# Side-chain substitutions in a minibinder against coral CCDC134

The target is coiled-coil domain-containing protein 134 (CCDC134) from stony corals (Scleractinia), and the binder is a helical minibinder of 82 residues.

Target sequence: MKPSLFDCLFVVMYASVSVLANEESISNTTERSAKDKSSDKEDAKISIYRAIFKQKRAEQTLAAESILKLNDYSKQYKMVEIVLEKLFTVLQDAKVKVTASSYIPGQAFPTEKSELEALANVLENTALFGDILLRLPDITYKVYTKSREWELLARWSLSFCNETQIYDETDSKLLHLMAQELRLVPRDPNYINPYRHVGHKEGLKDGQSKEKTSNKKKKEKKKRRGPRLSHAEL

Starting binder sequence: SAREILAAWFRYFASEFARYYSPEALERIADFLRSGDITPDSARRLFEEVKKMNPDDDYDWWDEEIFFEIFGFLAEEEEEEQ

This is the structural model for those sequences.
Amino acid sequence: MKPSLFDCLFVVMYASVSVLANEESISNTTERSAKDKSSDKEDAKISIYRAIFKQKRAEQTLAAESILKLNDYSKQYKMVEIVLEKLFTVLQDAKVKVTASSYIPGQAFPTEKSELEALANVLENTALFGDILLRLPDITYKVYTKSREWELLARWSLSFCNETQIYDETDSKLLHLMAQELRLVPRDPNYINPYRHVGHKEGLKDGQSKEKTSNKKKKEKKKRRGPRLSHAEL
Amino acid sequence: SAREILAAWFRYFASEFARYYSPEALERIADFLRSGDITPDSARRLFEEVKKMNPDDDYDWWDEEIFFEIFGFLAEEEEEEQ
């Protein structure tokens, strides 16, 4: 239980070292960019980015899971609203920047600082949206569909991220699950969102005890959260 | 708890915070999350205090805005449950 806060500090120091190491001197070392985008430098940068991205993915999933700890629909709904509002703002800005740049998804990994930052924002915020969506699909879909602009942006971002081929197998599967939850592609007849039931056993146990707890324990939980009879609202 | 949720989101945003915040400012936030009373007033005061520690006026506030908006919301929910 110790200091998750110390863990946060440690992650800050660890994660930012790699980015800072390359950022300051990139333009100094780019002597003839037309040719030097080819292979050795590009391969090193994408490998470094994938390591940073993998660490960030771990933190994103923990952040998304934390929303579940609110244990209240209205609180979870409001939290998702807050996060999605900022998430889609960042994603829109990143889309403008990356599409105005020379980067083409699936081709050479960017070496320019501004291009890399825009690409990273698209990749990272698309994945975070998926983490939240799959864990709270009913709330997140409801919030997401309030904005036509967000629907268009999500369609673009999923296609874009897929075309970059930067995501690993796990995150590529995340993209496919997202597309089905958002109804951007037809759902597989046997489609299952594995994140809706945090932990398989927990979902089975919950279904198992429904008749025992429907008289008492589940009502206690609901009552505790509770009608909050007072809060009519959103 | 609100403290646990805030810690998770602080961890996620920490790499962006490190670009703009000194280690001292980050430690102040961490200390507050460990032991401070989480209220709407304390959240606002923490934000103002941390901002004074970083007088750099040329930076991006997006991750900061998200974190402290989440912070304010969770402080408000904690107060209501009492």

The site is helical. It combines nonpolar target residues, including Ala63, Ile67, Met79, Ile82, Val83, Val90 and Leu128, with charged ones such as Lys56, Glu59, Lys75, Lys86 and Glu117. The binder meets it mainly through helices 1 and 4.

All structures and effects described here come from computation, not experiment. Each variant is made from the best design so far, called the parent, and compared with it.

## 1. S1M/E69D

Problem. Binder Ser1, at the N-terminus, has no steady target contact. Glu69, in helix 4, packs against target Ile82 and forms a salt bridge with Lys86. What does S1M/E69D do?

Solution. The variant is predicted to bind more weakly. In a shifted pose, Met1 rests on target Lys69, but Asp69 only grazes Ile82 and loses the salt bridge. Aspartate's shorter reach may matter, although either substitution could be responsible.

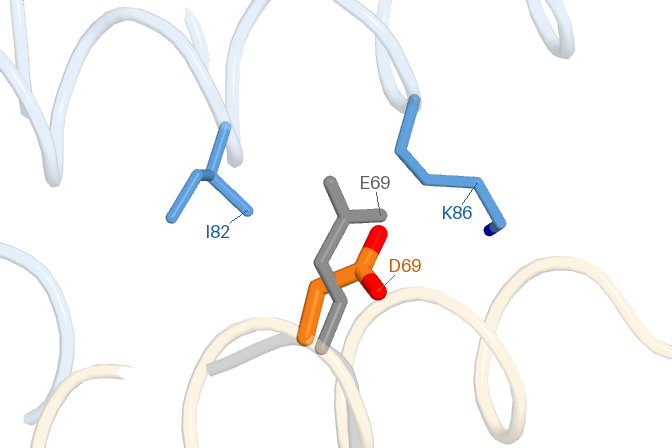
E69D beside target Ile82 and Lys86, with the old side chain gray, the new one orange and target residues blue. These views use one predicted model apiece and draw its polar contacts as dashes; the discussion ignores those that don't recur across predictions.

## 2. E65N/I70W

Problem. In binder helix 4, Glu65 pairs with target Lys86, and Ile70 lies against target Met79. How does E65N/I70W fare?

Solution. Predicted binding is greatly reduced, and no reliable pose emerges. Asparagine cannot form a salt bridge, and tryptophan may be too bulky beside Met79, but the two effects are not separated.

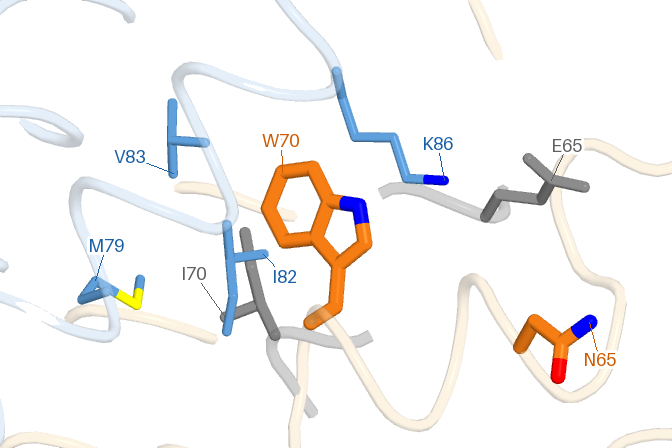
I70W and E65N with target Met79, Ile82, Val83 and Lys86.

## 3. S1M/Y21L

Problem. Binder loop residues Ser1 and Tyr21 make no lasting contact with the target. What follows from S1M/Y21L?

Solution. The variant scores below the parent. Met1 brushes target Lys69, while Leu21 stays out of contact. The pose shifts and binder Glu4 gains a salt bridge to Lys69, so the new contacts do not explain the decline.

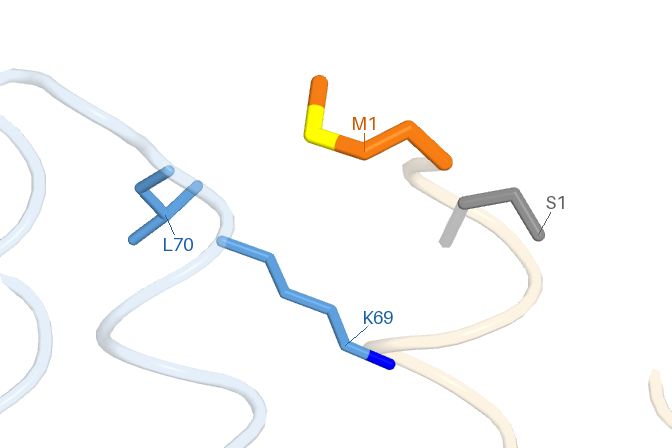
S1M near target Lys69 and Leu70.

## 4. Y21L

Problem. Binder Tyr21 has no steady partner on the target. What does Y21L do alone?

Solution. It is predicted to impair binding. Leu21 has no partner either, but the pose moves. Despite new salt bridges elsewhere, binder Arg11 and Tyr12 stop packing against target Glu59, and Tyr12 loses its hydrogen bond to Gln60. The loop tyrosine may help position helix 1 from within the binder.

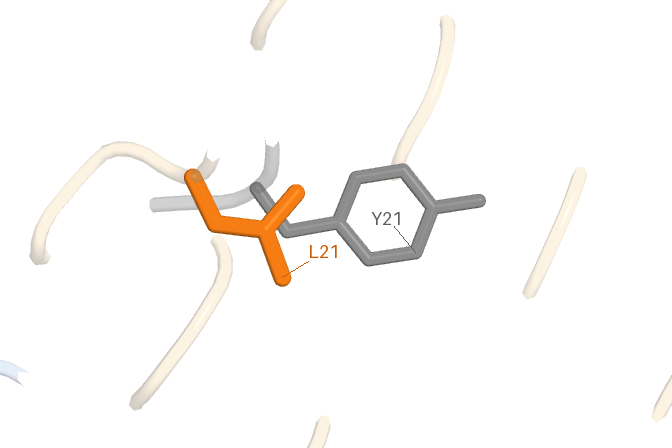
Y21L, with no target residue near enough to draw.

## 5. A30L/E69Y

Problem. Binder Ala30, in helix 2, lightly touches target Leu5 and Leu9, while binder Glu69 engages Ile82 and Lys86. What is the effect of A30L/E69Y?

Solution. The pair is predicted to be strongly deleterious, and the binder cannot be placed with confidence. Both side chains grow, and tyrosine lacks the charge that pairs with Lys86. Crowding, the lost charge or both could contribute.

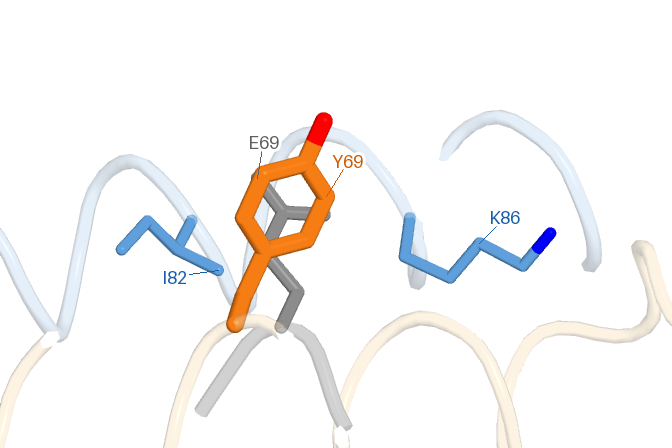
E69Y beside target Ile82 and Lys86.

## 6. E49R/L74V

Problem. Binder Glu49, in helix 3, has no steady target contact, and Leu74, in helix 4, just reaches target Leu70. How does E49R/L74V compare?

Solution. Predicted binding is improved, and this variant becomes the parent. Neither new residue holds a target contact. As the pose adjusts, binder Tyr12 trades its hydrogen bond to target Gln60 for a backbone hydrogen bond with Lys56. The benefit appears indirect and cannot be assigned to either substitution.

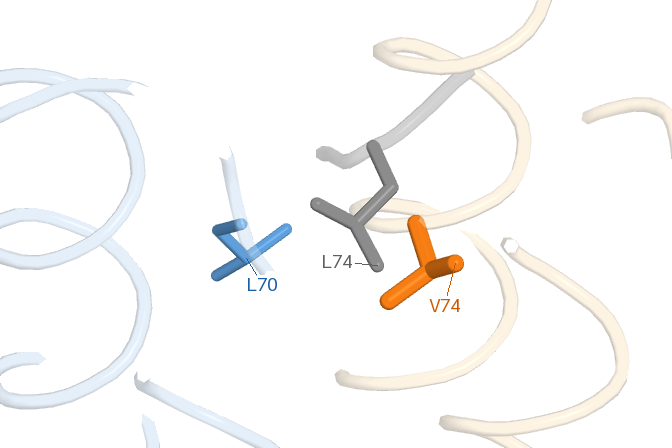
L74V near target Leu70.

## 7. R19E/E81P

Problem. Binder Arg19, in helix 1, forms a salt bridge with target Glu117 and lies near the like-charged Lys113. Binder Glu81, in helix 4, pairs with target Lys75. What does R19E/E81P do?

Solution. The variant scores far below the parent and yields no dependable pose. Glu19 might suit Lys113 but would repel Glu117, while proline removes the other salt bridge and may fray the helix end. Either change could be costly.

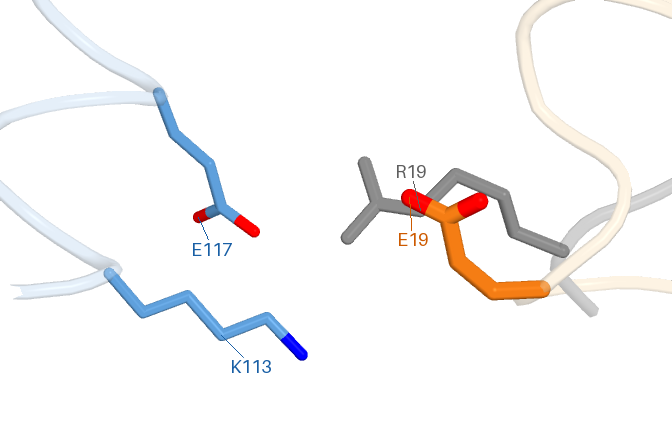
R19E with target Lys113 and Glu117.

## 8. E4A/E77I

Problem. Binder Glu4, in helix 1, grazes target Lys69. Glu77, in helix 4, both packs against target Lys75 and pairs with its charge. What happens with E4A/E77I?

Solution. The pair is predicted to be about neutral, and the parent is kept. Ala4 still grazes Lys69, and Ile77 retains the packing without the salt bridge. That bridge seems dispensable, perhaps because binder Glu81 also pairs with Lys75.

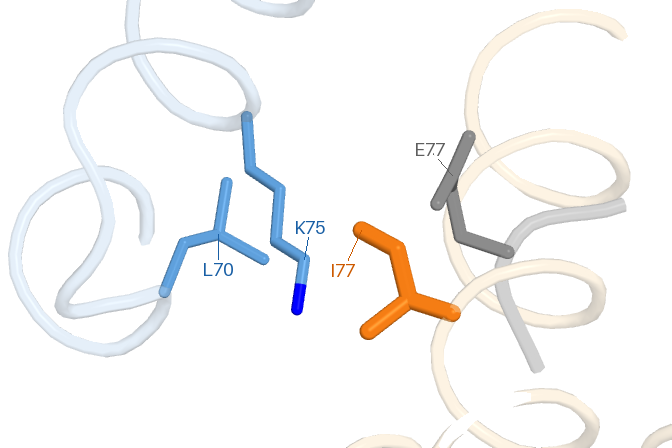
E77I beside target Leu70 and Lys75.

## 9. Y12E/R34D

Problem. Binder Tyr12, in helix 1, lies against target Lys56, Gln60, Ala63 and Leu128, with a backbone hydrogen bond to Lys56. Arg34, in helix 2, has no steady target contact in this parent. How does Y12E/R34D fare?

Solution. It is predicted to bind much more weakly, with no credible pose. Replacing a broadly packed ring with a carboxylate near nonpolar residues is a likely cause, although the charge reversal at binder position 34 may contribute.

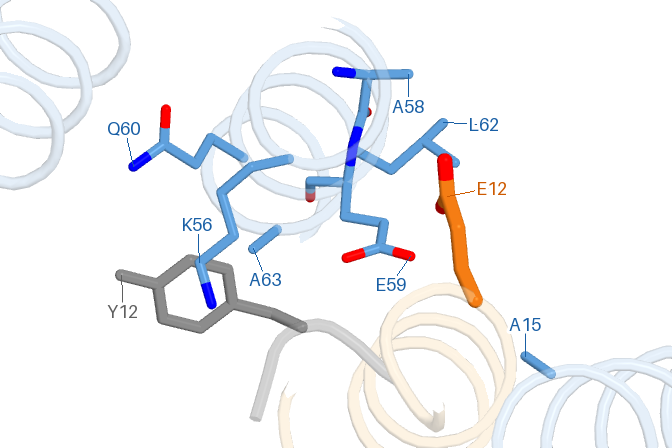
Y12E among target residues including Lys56, Glu59, Gln60 and Ala63.

## 10. F10E

Problem. Binder Phe10, in helix 1, touches target Cys8 in the starting design but has no steady target contact in this parent. What does F10E do?

Solution. It is predicted to impair binding severely, and the binder's placement becomes uncertain. Lost target contacts cannot explain this. The ring may support the binder's own hydrophobic packing, where a charge would be poorly tolerated.

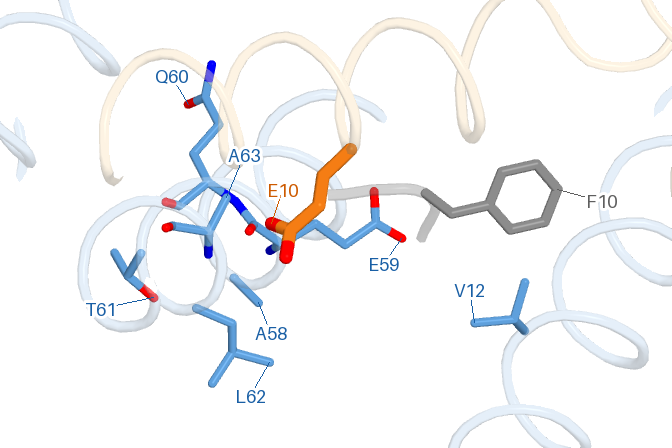
F10E with target residues including Val12, Glu59, Leu62 and Ala63.

## 11. R11L/E77R

Problem. Binder Arg11, in helix 1, makes only glancing contact with target Glu59 here, while binder Glu77 packs and pairs with Lys75. What follows from R11L/E77R?

Solution. Predicted binding is sharply reduced. Leu11 packs against target Val12 and Glu59, and Arg77 against Leu70 and Lys75, but binder Trp62 loses contact with Val90 and Asp93. Charge matching plausibly suffers at both positions, since one positive charge leaves Glu59 and another arrives beside Lys75.

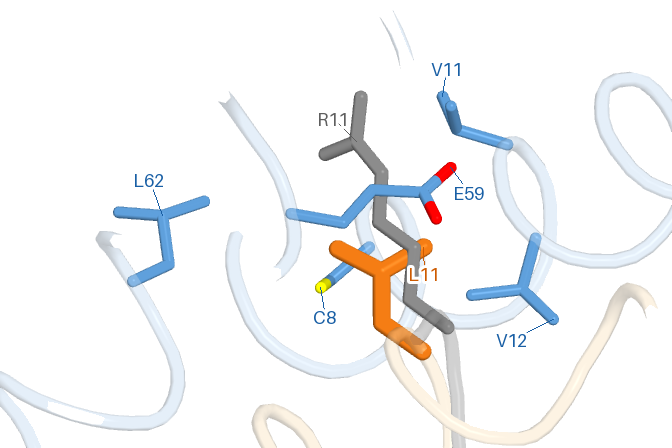
R11L with target Cys8, Val11, Val12, Glu59 and Leu62.

## 12. I66L

Problem. Binder Ile66, in helix 4, rests against target Lys86. What is the effect of I66L?

Solution. The variant is predicted to bind more tightly and becomes the parent. Leu66 keeps Lys86 and also reaches target Ile82 and Val83. In the shifted pose, binder Tyr12 regains its hydrogen bond to Gln60, and binder Glu16 pairs with Lys56. Leucine is the same size as isoleucine but branches farther from the backbone, which probably suits both the helix and this nonpolar patch.

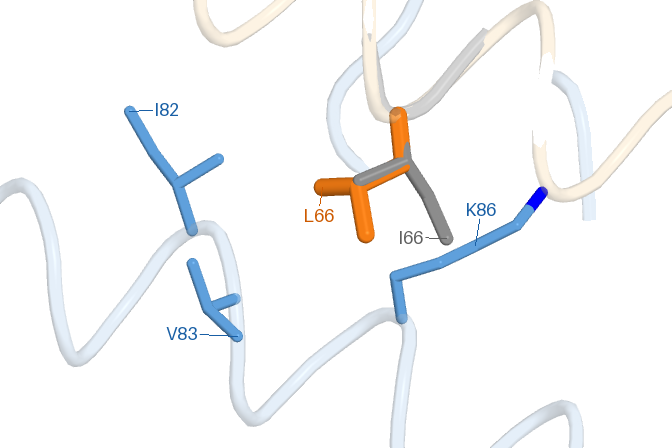
I66L beside target Ile82, Val83 and Lys86.

## 13. W9Y/P40D

Problem. Binder Trp9, in helix 1, nestles among target Ala63, Ile67, Met79, Val83 and Leu128, and hydrogen-bonds to Ser66 and the Ala63 backbone. Pro40, in helix 3, has no steady target contact. How does W9Y/P40D compare?

Solution. It scores far below the parent, with no trustworthy pose. Tyrosine probably cannot reproduce the indole's fit and hydrogen-bond geometry, although an effect of P40D on the fold cannot be excluded.

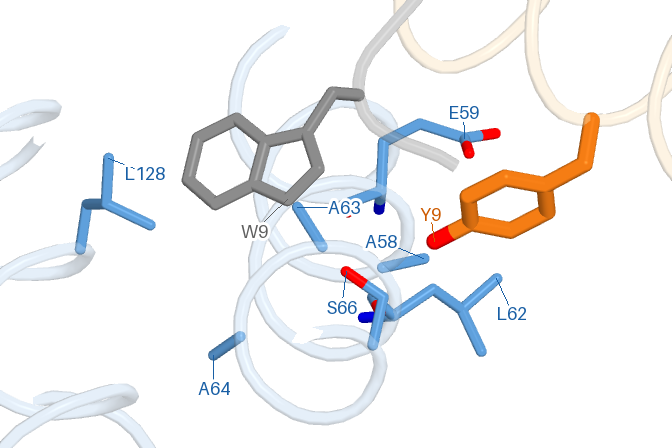
W9Y among target residues including Ala63, Ser66 and Leu128.

## 14. W62I/E69D

Problem. In binder helix 4, Trp62 covers target Lys86, Thr89 and Val90. Binder Glu69 now packs against Ile82 without its earlier salt bridge. What does W62I/E69D do?

Solution. The pair is predicted to improve binding, and both substitutions are carried forward. Ile62 keeps the same partners, while Asp69 skims Ile82 and Lys86. A compact side chain may fit better at position 62, and E69D may cost less than in variant 1 because there is no bridge left to lose. Neither is tested alone.

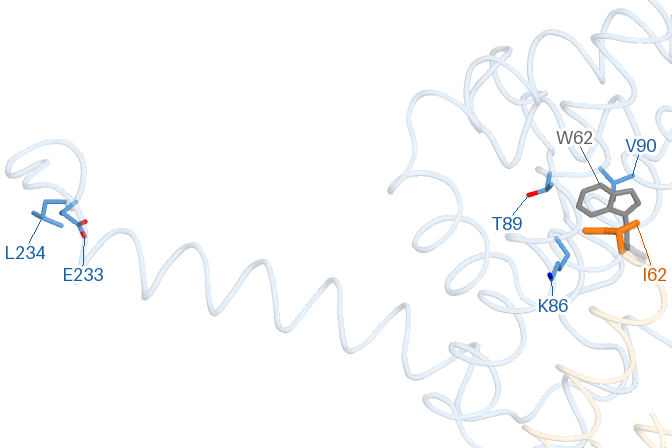
W62I with target residues including Lys86, Thr89 and Val90.

## 15. S1M

Problem. Binder Ser1 still has no lasting target contact. How does S1M fare alone?

Solution. It is predicted to be strongly deleterious. The pose shifts, and Met1 only brushes target Lys69, Leu70 and Asn71. These contacts do not account for so large a loss, but the result suggests that S1M may also contribute in variants 1 and 3.

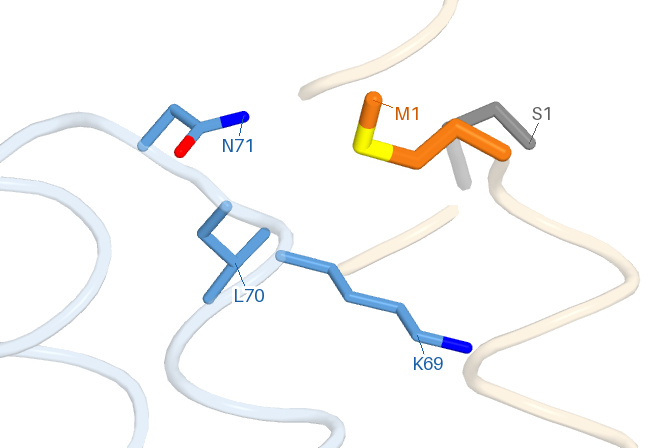
S1M near target Lys69, Leu70 and Asn71.

## 16. Y21L

Problem. Binder Tyr21 remains without a steady target partner. What does Y21L do in this parent?

Solution. Predicted binding is greatly reduced, and no reliable pose is found. Together with variant 4, this suggests a structural role for the tyrosine that leucine cannot fill.

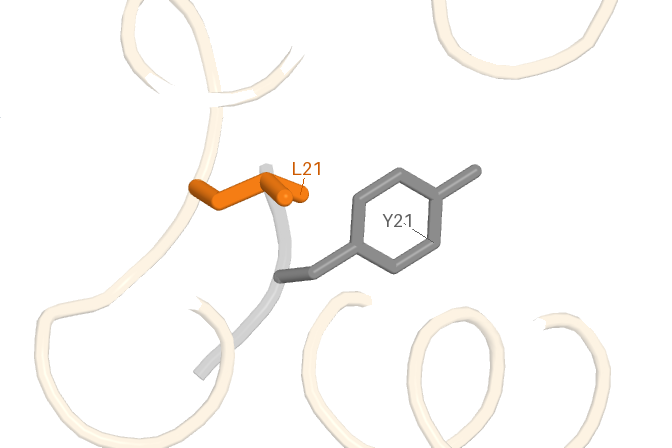
Y21L, with no target residue within drawing range.

## 17. S1M/D58E

Problem. Neither Ser1 nor Asp58, both in binder loops, touches the target consistently. What is the effect of S1M/D58E?

Solution. The variant is predicted to bind far more weakly. Glu58 stays out of contact, Met1 packs against target Lys69 and Leu70, and binder Glu4 pairs with Lys69. The added contacts leave the loss unexplained. S1M could suffice, given variant 15, so the effect of D58E remains unknown.

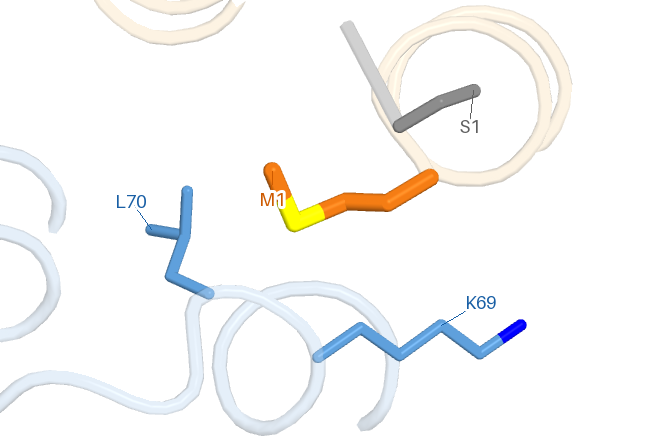
S1M beside target Lys69 and Leu70.

## What this target wants from a binder

The best design is variant 14, which carries E49R/W62I/I66L/E69D/L74V. It scores far above the starting design, and its interface is predicted with confidence.

Final binder sequence: SAREILAAWFRYFASEFARYYSPEALERIADFLRSGDITPDSARRLFERVKKMNPDDDYDWIDEELFFDIFGFVAEEEEEEQ

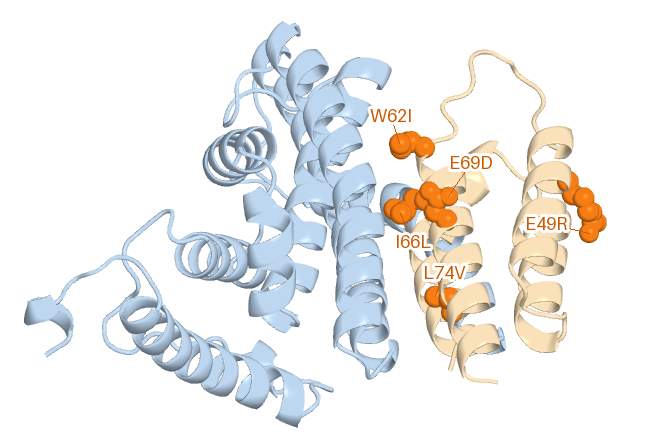
The final complex, with the target pale blue, the binder pale orange and side chains that differ from the start as orange spheres.

On binder helix 1, the predictions favor keeping large aromatics: Trp9 among the target's nonpolar residues, with its hydrogen bonds, and Tyr12 against Lys56, Glu59, Gln60 and Leu128. Binder Ile5 adds packing, while Arg11 and Arg19 complement target Glu59 and Glu117.

On helix 4, they favor medium-sized aliphatic side chains: Ile62 against target Thr89 and Val90, Leu66 against Ile82 and Val83, and Ile70 against Met79. Binder Phe73 adds an aromatic ring across target Lys75, Lys78, Met79 and Ile82, and the acidic Glu65 and Glu81 pair with Lys86 and Lys75. Binder position 77 appears to tolerate losing its charge.

The predictions disfavor Met1, Glu10 and Leu21 in the binder, even where the replaced residue has no steady target contact. Evidence from paired substitutions also argues, less directly, against bulky aromatics at positions 69 and 70, replacing Trp9 or Tyr12, and reversing the charges that face target Glu117 and Lys75.